# Mutations in a minibinder against a Uma2 family endonuclease

The target was a Uma2 family endonuclease from a Verrucomicrobiota bacterium.

Target sequence: MNTAVVENRGTYERERGKPTPSKNHAITQTNLSIEFAKNKEYRVMSELSLELDGRPSTPYLSVYRRQPVDFRHDEVHVTQPPLLVVEILSPTQGTLEVMDKVEIYLKSGIKSVWVVNPPQQAITIYTPDGRLKTFVEGQVKDPATGLTADLEAVFS

Starting binder sequence: MSRASIRFEPRRPNRSIRLELNVDGDKVPVKVEFDEDGNLVSVEVEYSSKVSIEIAFEIIETLLLLLR

The two are predicted to dock like this:
């Protein structure tokens, strides 16, 4: 699984700027959101539409500090950067495309970017200090938020 | 010529190895962690303006291939 070829994106990909979610993608996204939701100091959101430095983006998961919500007032495009975002690799998305997103996220003030690799059962955390760390076993702990995820739970 | 320095931390449940790779004359610190059974736990790489995020990711992918 060293190379992903991105050809002829479908309607979903064109409208959202990201690949069509696969079964393994959907499983791991859901499991990771459950892990994050255990910490009530934060709010995890799926498929949040962001506008960062004038660029649209829709990470699979976005994490903010938990705050009261007034559902009578809504935002379609959120401009406040999350503390943490999650991207999930798919068979149709190239590595360079994901790395471009990671750089944009970090430059926009996001403190941690998680990149989930389902075929490798691995998670890489990127931080603005120029470190990246890939976990392949055990508990992953985010350096910016302290959020944790058990890899066995994520990939089950 | 590859230049690596190795340090063992034997008093931890996991064992850590620190490497310093030479990429086109630039030093790239790498930290690798194994559990007590010898299974790979994590790989950490630093990147900078001299060693891009893409190169750092390729280093991690290579180490995963070699060490898992």
């Amino acid at each position: 699984m060293n190379t992903a070829v991105v050809e002829n994106r479908g309607t979903y990909e064109r409208e959202r700027g990201k690949p069509t979610p696969s079964k393994n993608h959907a499983i791991t996204q859901t499991n990771l959101s459950i892990e994050f939701a255990k910490n009530k100091e934060y709010r995890v959101m799926s498929e949040l539409s962001l506008e960062l430095d004038g660029r649209p983006s829709t990470p699979y998961l976005s994490v903010y500090r938990r705050q009261p919500v007034d559902f009578r007032h809504d935002e379609v495009h959120v401009t406040q950067p999350p503390l943490l975002v999650v991207e999930i690799l798919s068979p149709t998305q190239g590595t360079l495309e994901v790395m471009d997103k990671v750089e944009i996220y970090l430059k926009s003030g996001i403190k941690s970017v998680w990149v989930v690799n389902p075929p490798q059962q691995a998670i890489t955390i990127y931080t603005p200090d120029g470190r990246l760390k890939t976990f392949v076993e055990g508990q992953v702990k985010d350096p910016a938020t302290g959020l944790t995820a058990d890899l066995e739970a994520v990939f089950s | 010529m590859s230049r690596a320095s190795i340090r063992f931390e034997p008093r931890r449940p996991n064992r850590s190895i620190r490497l310093e790779l030479n990429v086109d004359g630039d030093k790239v610190p790498v930290k690798v962690e194994f559990d007590e059974d010898g299974n790979l736990v994590s790989v950490e790489v630093e990147y900078s303006s001299k060693v891009s995020i893409e190169i750092a990711f390729e280093i991690i992918e290579t180490l995963l291939l070699l060490l898992r």

All structures and binding effects described here were computed, and none was measured in an experiment.

## V45I + E61L + T62I

Binder Val45, on strand 3, made a backbone hydrogen bond and a packing contact with target Leu132. On the binder's helix, Glu61 grazed target Asn117 and Thr62 had no steady partner.

The modelled interface deteriorated, and the starting design remained the running best. The new residues behaved much like the old, but binder Phe57 lost its contact with target Leu132, perhaps because the helix settled differently.

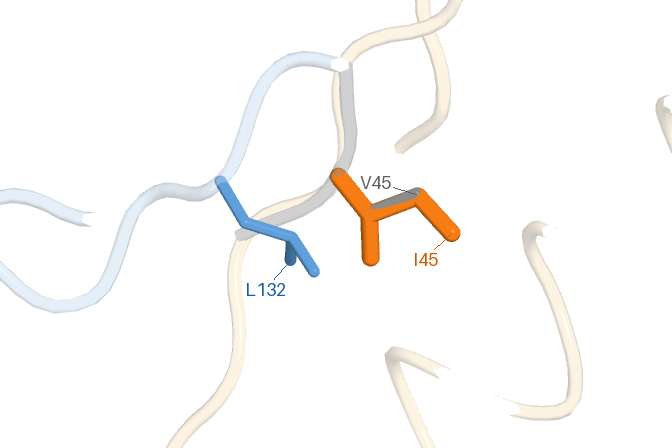
V45I beside target Leu132, with the old side chain in gray, the new one in orange and the target in blue. Dashes in these pictures mark polar contacts in a single prediction; the text follows the consensus of the predictions, so the two can differ.

## E54W + F57I + I60V

On the binder's helix, Glu54 lay against target Leu96 and Met99, close to the acidic Asp100 and Glu103. Phe57 touched target Thr95, Met99 and Leu132, while Ile60 met target Leu132 and Thr134.

This mutant was predicted to strengthen binding and became the running best. Trp54 covered target Thr95, Leu96 and Met99, Ile57 gave up only target Leu132, and Val60 kept both partners. Removing a negative charge near two target acids plausibly helped, although no mutation was tested alone.

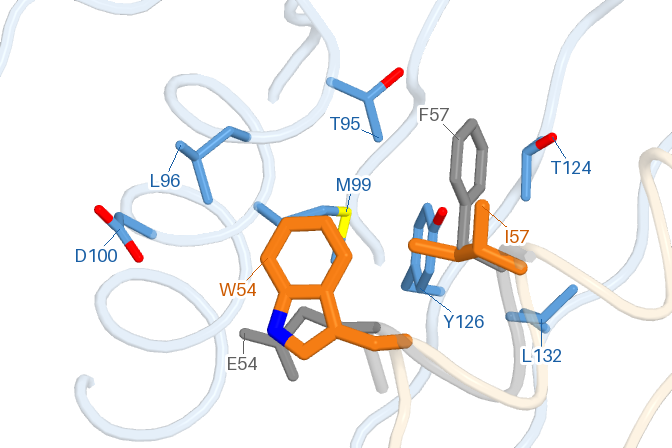
F57I and E54W with target Thr95, Leu96, Met99, Asp100 and Leu132.

## S42D + V45I + W54M

On binder strand 3, Ser42 rested against target Lys133 and Phe135, and Val45 paired with target Leu132. Helix residue Trp54 covered target Thr95, Leu96 and Met99.

The predicted effect was strongly negative. Asp42 gained a salt bridge to target Lys133 and Ile45 kept its pairing, but Met54 reached only target Leu96. Binder Ala56 and Val60 both lost target Leu132, so thinner helix packing may have outweighed the new charge pair.

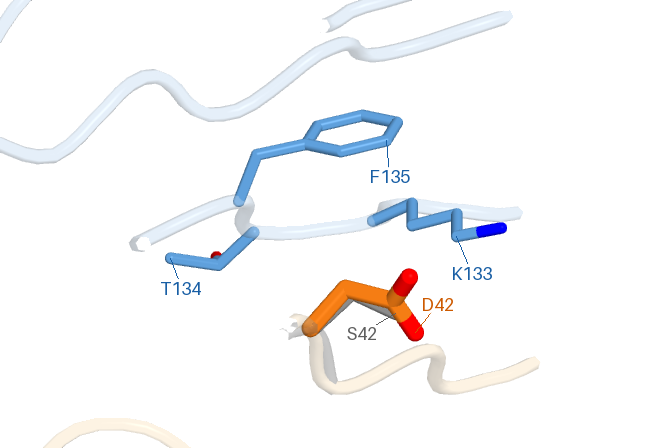
S42D beside target Lys133, Thr134 and Phe135.

## V43I + V45I + R68G

Binder Val43 and Val45 formed backbone hydrogen bonds with target Thr134 and Leu132, respectively. The binder's terminal Arg68 bonded to the backbone of target Gln120 and leaned on Val136.

The mutant came out far behind in the prediction and could not be placed reliably on the target. Larger side chains may have crowded the strand while glycine removed an anchor, but there were no dependable contacts to check this against.

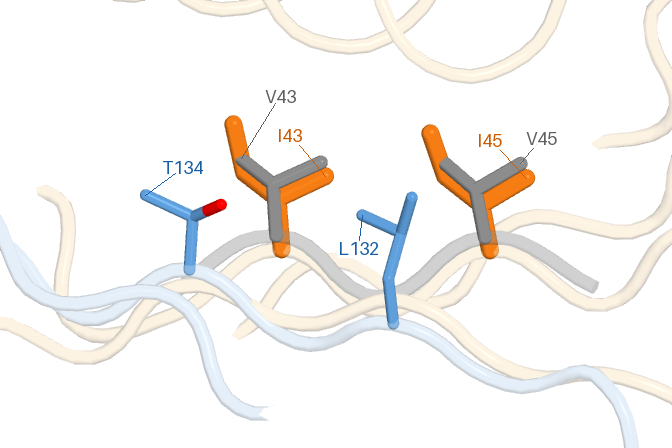
V45I and V43I laid onto the running best's pose, with target Leu132 and Thr134.

## E44D + Y47F + I53V

On binder strand 3, Glu44 touched target Lys133, while Tyr47 made a backbone hydrogen bond with target Gly130 and lay across Gly130, Arg131 and Leu132. Helix residue Ile53 met target Met99 and Tyr126.

These mutations were predicted to weaken binding sharply. Yet all those contacts survived, and Asp44 added a salt bridge to target Arg131. The contacts did not explain the result.

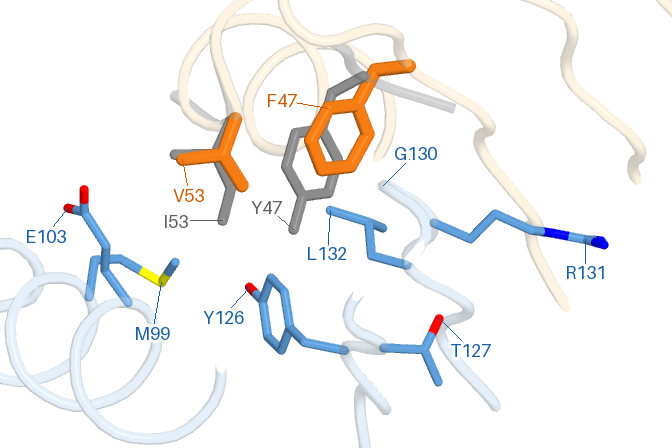
Y47F and I53V with target Met99, Tyr126, Gly130, Arg131 and Leu132.

## S42D + Y47Q + R68Y

Binder Ser42 sat against target Lys133 and Phe135, and Tyr47 covered the target from Gly130 to Leu132. Binder Arg68 held target Gln120 and Val136.

The modelled interface deteriorated severely, and no trustworthy arrangement of the complex emerged. Losing both the aromatic packing at the strand's end and the arginine's hydrogen bond was one possible cause.

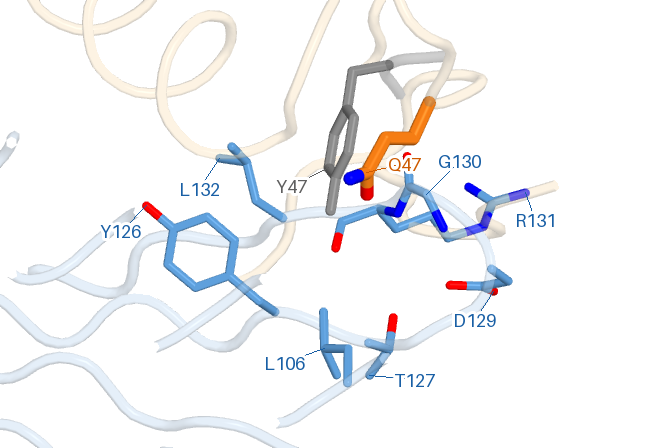
Y47Q laid onto the running best's pose, near target Tyr126, Gly130, Arg131 and Leu132.

## N39D + E46R + R68E

Binder loop residue Asn39 brushed target Glu137, and Glu46 on strand 3 formed a salt bridge with target Arg131. Binder Arg68 engaged target Gln120 and Val136.

The combination was predicted to be harmful. Asp39 now placed a negative charge beside target Glu137, Arg46 placed a positive one beside target Arg131, and Glu68 found no lasting partner. Repulsion and the lost terminal contacts probably both contributed.

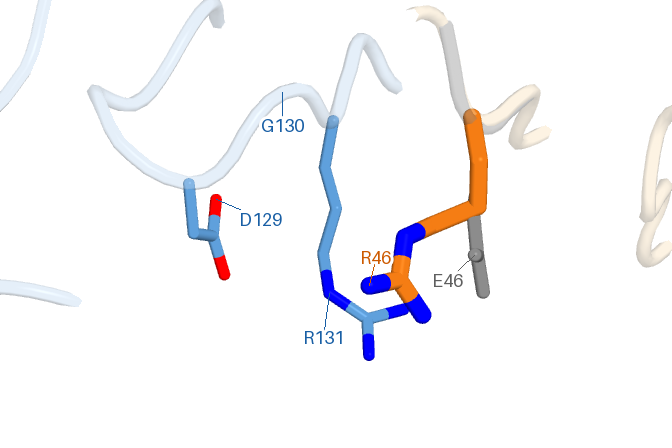
E46R beside target Asp129, Gly130 and Arg131.

## V43Q + E44K + E46D

Along binder strand 3, Val43 paired with target Thr134, Glu44 touched target Lys133, and Glu46 bridged to target Arg131.

A large negative effect was predicted, with the binder's position left uncertain. Lys44 might have repelled the target's basic residues, and glutamine favors a strand less than valine does, but neither explanation was isolated.

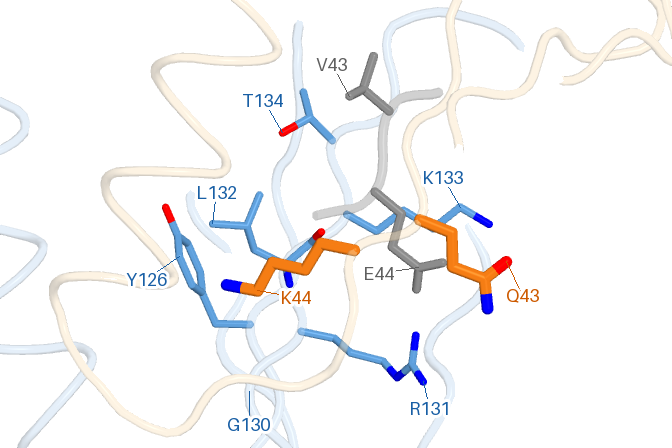
E44K and V43Q laid onto the running best's pose, with target Arg131, Leu132, Lys133 and Thr134.

## S42N + Y47R + L64Q

Binder Ser42 contacted target Lys133 and Phe135, and Tyr47 lay along target Gly130, Arg131 and Leu132. Helix residue Leu64 only skimmed target Gln120, Thr134 and Val136.

In the prediction this mutant fell far behind, without a dependable binding geometry. Arginine near target Arg131 could have been repulsive, and Gln64 would have made the binder's helix face more polar.

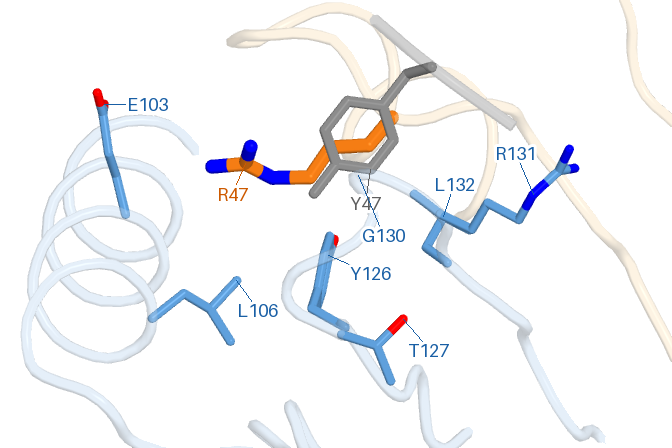
Y47R with target Glu103, Tyr126, Gly130, Arg131 and Leu132.

## S42G + V43D + E46N

On binder strand 3, Ser42 touched target Lys133 and Phe135, Val43 bonded to the backbone of target Thr134, and Glu46 paired with target Arg131.

Predicted binding weakened greatly, and the docking was unresolved. Glycine, aspartate and asparagine are all poor strand formers, so the edge that paired with the target may have lost its shape.

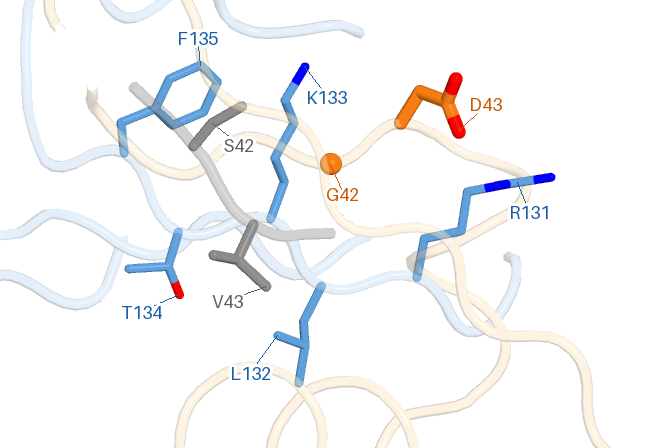
S42G and V43D laid onto the running best's pose, along target Arg131 to Phe135.

## N39K + I53L + W54M

Binder Asn39 made only glancing contact with target Glu137. On the binder's helix, Ile53 touched target Met99 and Tyr126, and Trp54 spanned target Thr95, Leu96 and Met99.

The modelled interface improved, and this mutant became the running best. Lys39 lay against target Glu137, Leu53 kept target Met99, and Met54 touched target Leu96 and Met99. Binder Lys50 gained a salt bridge to target Asp100, although Ala56 and Val60 lost target Leu132.

Better charge matching may have compensated for the reduced packing. W54M and the same Leu132 losses had also appeared in S42D + V45I + W54M, so they were unlikely to explain that earlier setback by themselves.

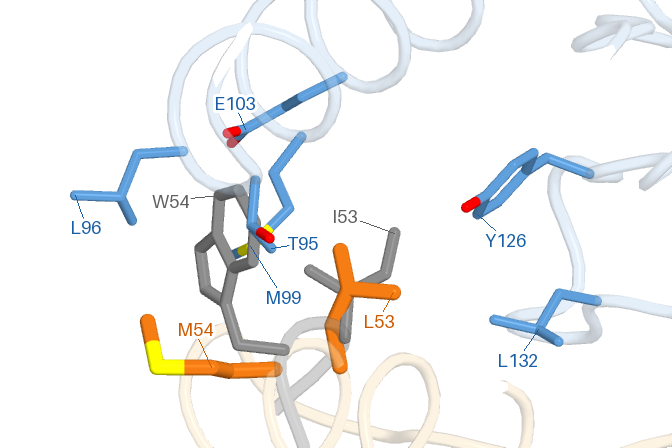
I53L and W54M with target Thr95, Leu96, Met99 and Tyr126.

## N22D + V45I + I57F

Binder Asn22, on strand 1, had no regular contact with the target. Val45 paired with target Leu132, and helix residue Ile57 touched target Thr95 and Met99.

The mutations were predicted to be very harmful, and the complex had no reliable geometry. The starting design had accommodated Phe57, so crowding in combination with Ile45 or the altered helix was a possibility. V45I had now accompanied several setbacks, always alongside other mutations.

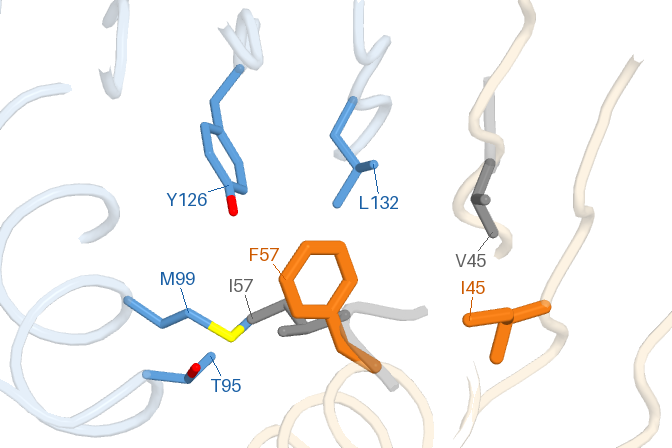
I57F and V45I with target Thr95, Met99, Tyr126 and Leu132.

## D35R + Y47V + L53A

Binder loop residue Asp35 sat near the like charge of target Glu137. Tyr47 by now contacted target Tyr126 as well as Gly130, Arg131 and Leu132, and binder Leu53 touched target Met99.

This mutant came out far behind in the prediction. Arg35 formed a salt bridge with target Glu137, but Val47 retained only target Gly130, and Ala53 scarcely reached the target. Despite some new packing elsewhere, binder Lys50 lost target Asp100 and Met54 lost target Met99. Shrinking both side chains probably left this region underfilled.

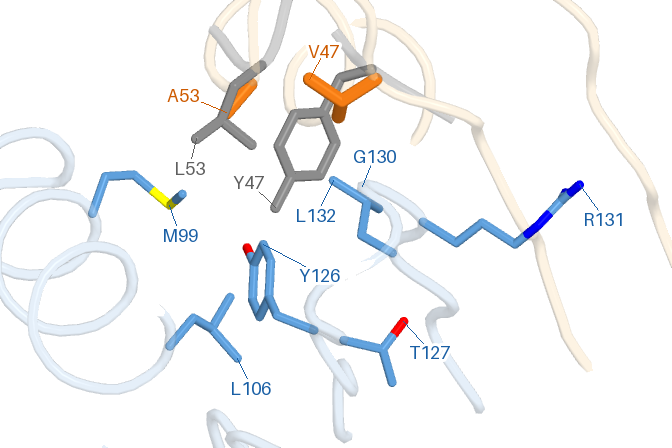
Y47V and L53A with target Met99, Tyr126, Gly130, Arg131 and Leu132.

## K39S + K50I + L64M

Binder Lys39 rested on target Glu137. On the binder's helix, Lys50 formed salt bridges with target Asp100 and Glu103, and Leu64 touched target Val136.

The predicted effect was heavily negative. Ser39 hardly reached its partner, Ile50 traded the salt bridges for contact with target Met99, and Met64 added target Gln120. The extra packing apparently could not replace two lysines facing acidic parts of the target.

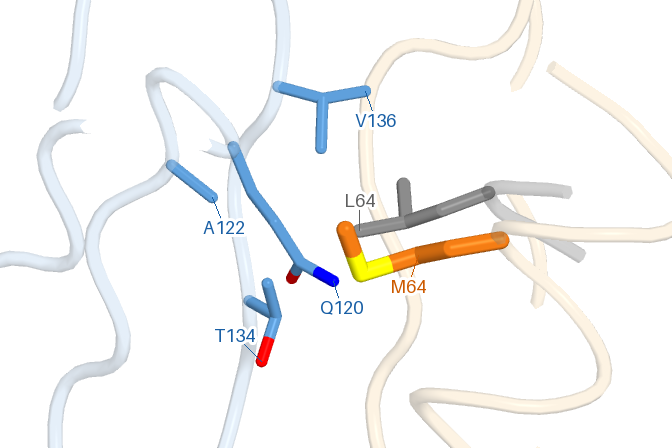
L64M with target Gln120, Ala122, Thr134 and Val136.

## D35L + Y47K + K50L

Binder Asp35 lay near target Glu137, Tyr47 covered target Tyr126 and Gly130 to Leu132, and Lys50 bridged to target Asp100 and Glu103.

Binding was predicted to weaken. Leu35 removed the like-charge pairing, but Lys47 held only target Gly130 and Leu50 had no steady partner. The binder's helix gained contacts with target Glu103 and Tyr126, while Met54 lost target Leu96 and Leu64 lost target Val136. The missing ring and salt bridges were the likeliest costs.

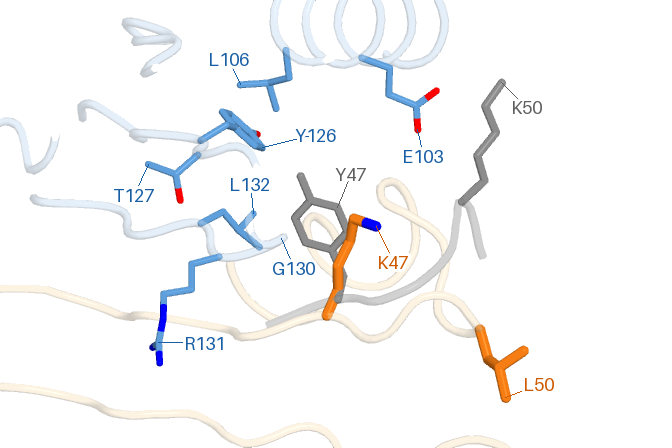
Y47K and K50L with target Glu103, Tyr126, Gly130, Arg131 and Leu132.

## L40R + V41F + V45M

Binder loop residue Leu40 touched target Val136. On strand 3, Val41 made backbone hydrogen bonds with target Val136 and Glu137, and Val45 did so with target Leu132.

The modelled interface deteriorated greatly. Arg40 gained a salt bridge to target Glu137, Met45 kept its pairing, and the helix added some contacts. However, Phe41 lost the backbone bonds and merely leaned on target Val136. Binder Ser42 also lost its packing, and Glu33 its salt bridge to target Lys133, suggesting that this end of the strand pairing had loosened.

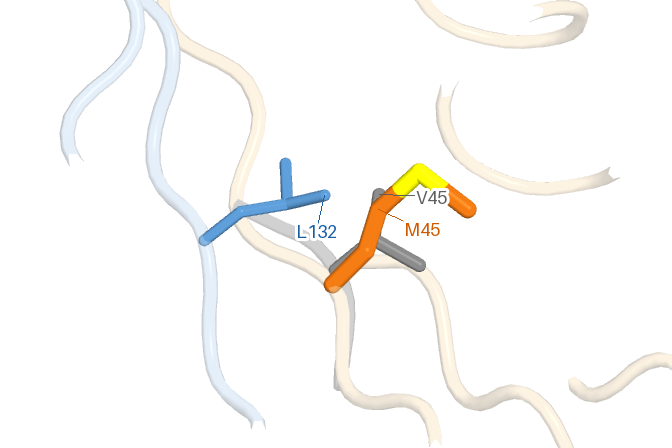
V45M beside target Leu132.

## E46K + M54Y + R68D

Binder Glu46 formed a salt bridge with target Arg131, Met54 touched target Leu96 and Met99, and Arg68 held target Gln120 and Val136.

The prediction put this mutant behind the running best. Lys46 exchanged the salt bridge for a hydrogen bond to the backbone of target Asp129, Tyr54 kept only target Met99, and Asp68 disengaged. As with N39D + E46R + R68E, reversing the charges at binder positions 46 and 68 was a plausible cause.

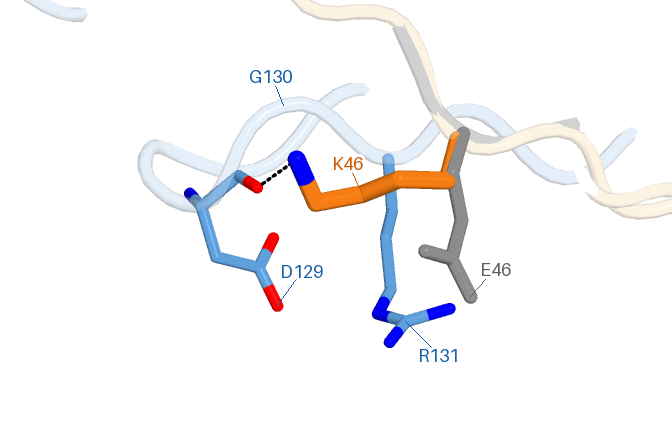
E46K beside target Asp129, Gly130 and Arg131.

## N39K + I53L + E54M + F57I + I60V

The overall best design carried these mutations relative to the start, with position 54 passing through tryptophan on the way to methionine. It came out ahead of the starting design in the prediction, and its interface was modelled with confidence.

Final binder sequence: MSRASIRFEPRRPNRSIRLELNVDGDKVPVKVEFDEDGKLVSVEVEYSSKVSLMIAIEIVETLLLLLR

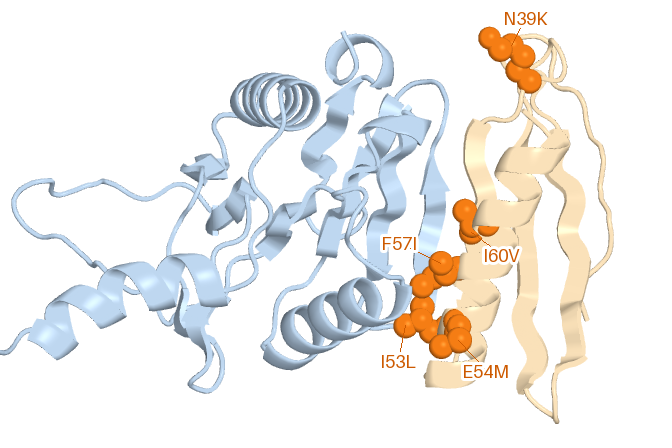
The whole final complex, with the target in pale blue, the binder in pale orange and the side chains that differ from the start as orange spheres.

## What the predictions favored

The predictions favored a binder strand paired with the target from Gly130 to Glu137, through the backbones of Val41, Val43, Val45 and Tyr47. Compact, strand-forming valines suited the first three positions, with serine at 42. Tyrosine at 47 provided broad packing, and every mutant replacing it fell behind, even one with phenylalanine.

On the binder's helix, the favored face was aliphatic. Leu53, Met54 and Ile57 gathered around target Met99, while Val60 and Leu64 met target Thr134 and Val136. Matching charges bordered this packing: binder Glu46 faced target Arg131, Glu33 faced target Lys133, Lys50 faced target Asp100 and Glu103, and Lys39 faced target Glu137. Binder Arg68 supplied a long hydrogen-bond donor for the backbone of target Gln120.

The predictions disfavored enlarging the binder's strand valines, adding poor strand formers, shrinking positions 47 and 53, or giving up Glu46, Lys50 or Arg68. Acids at binder positions 39 and 54 also looked unsuitable. Because mutations always came in groups, these preferences remained inferences, but a new salt bridge did not rescue the mutants that lost backbone pairing or Tyr47's packing.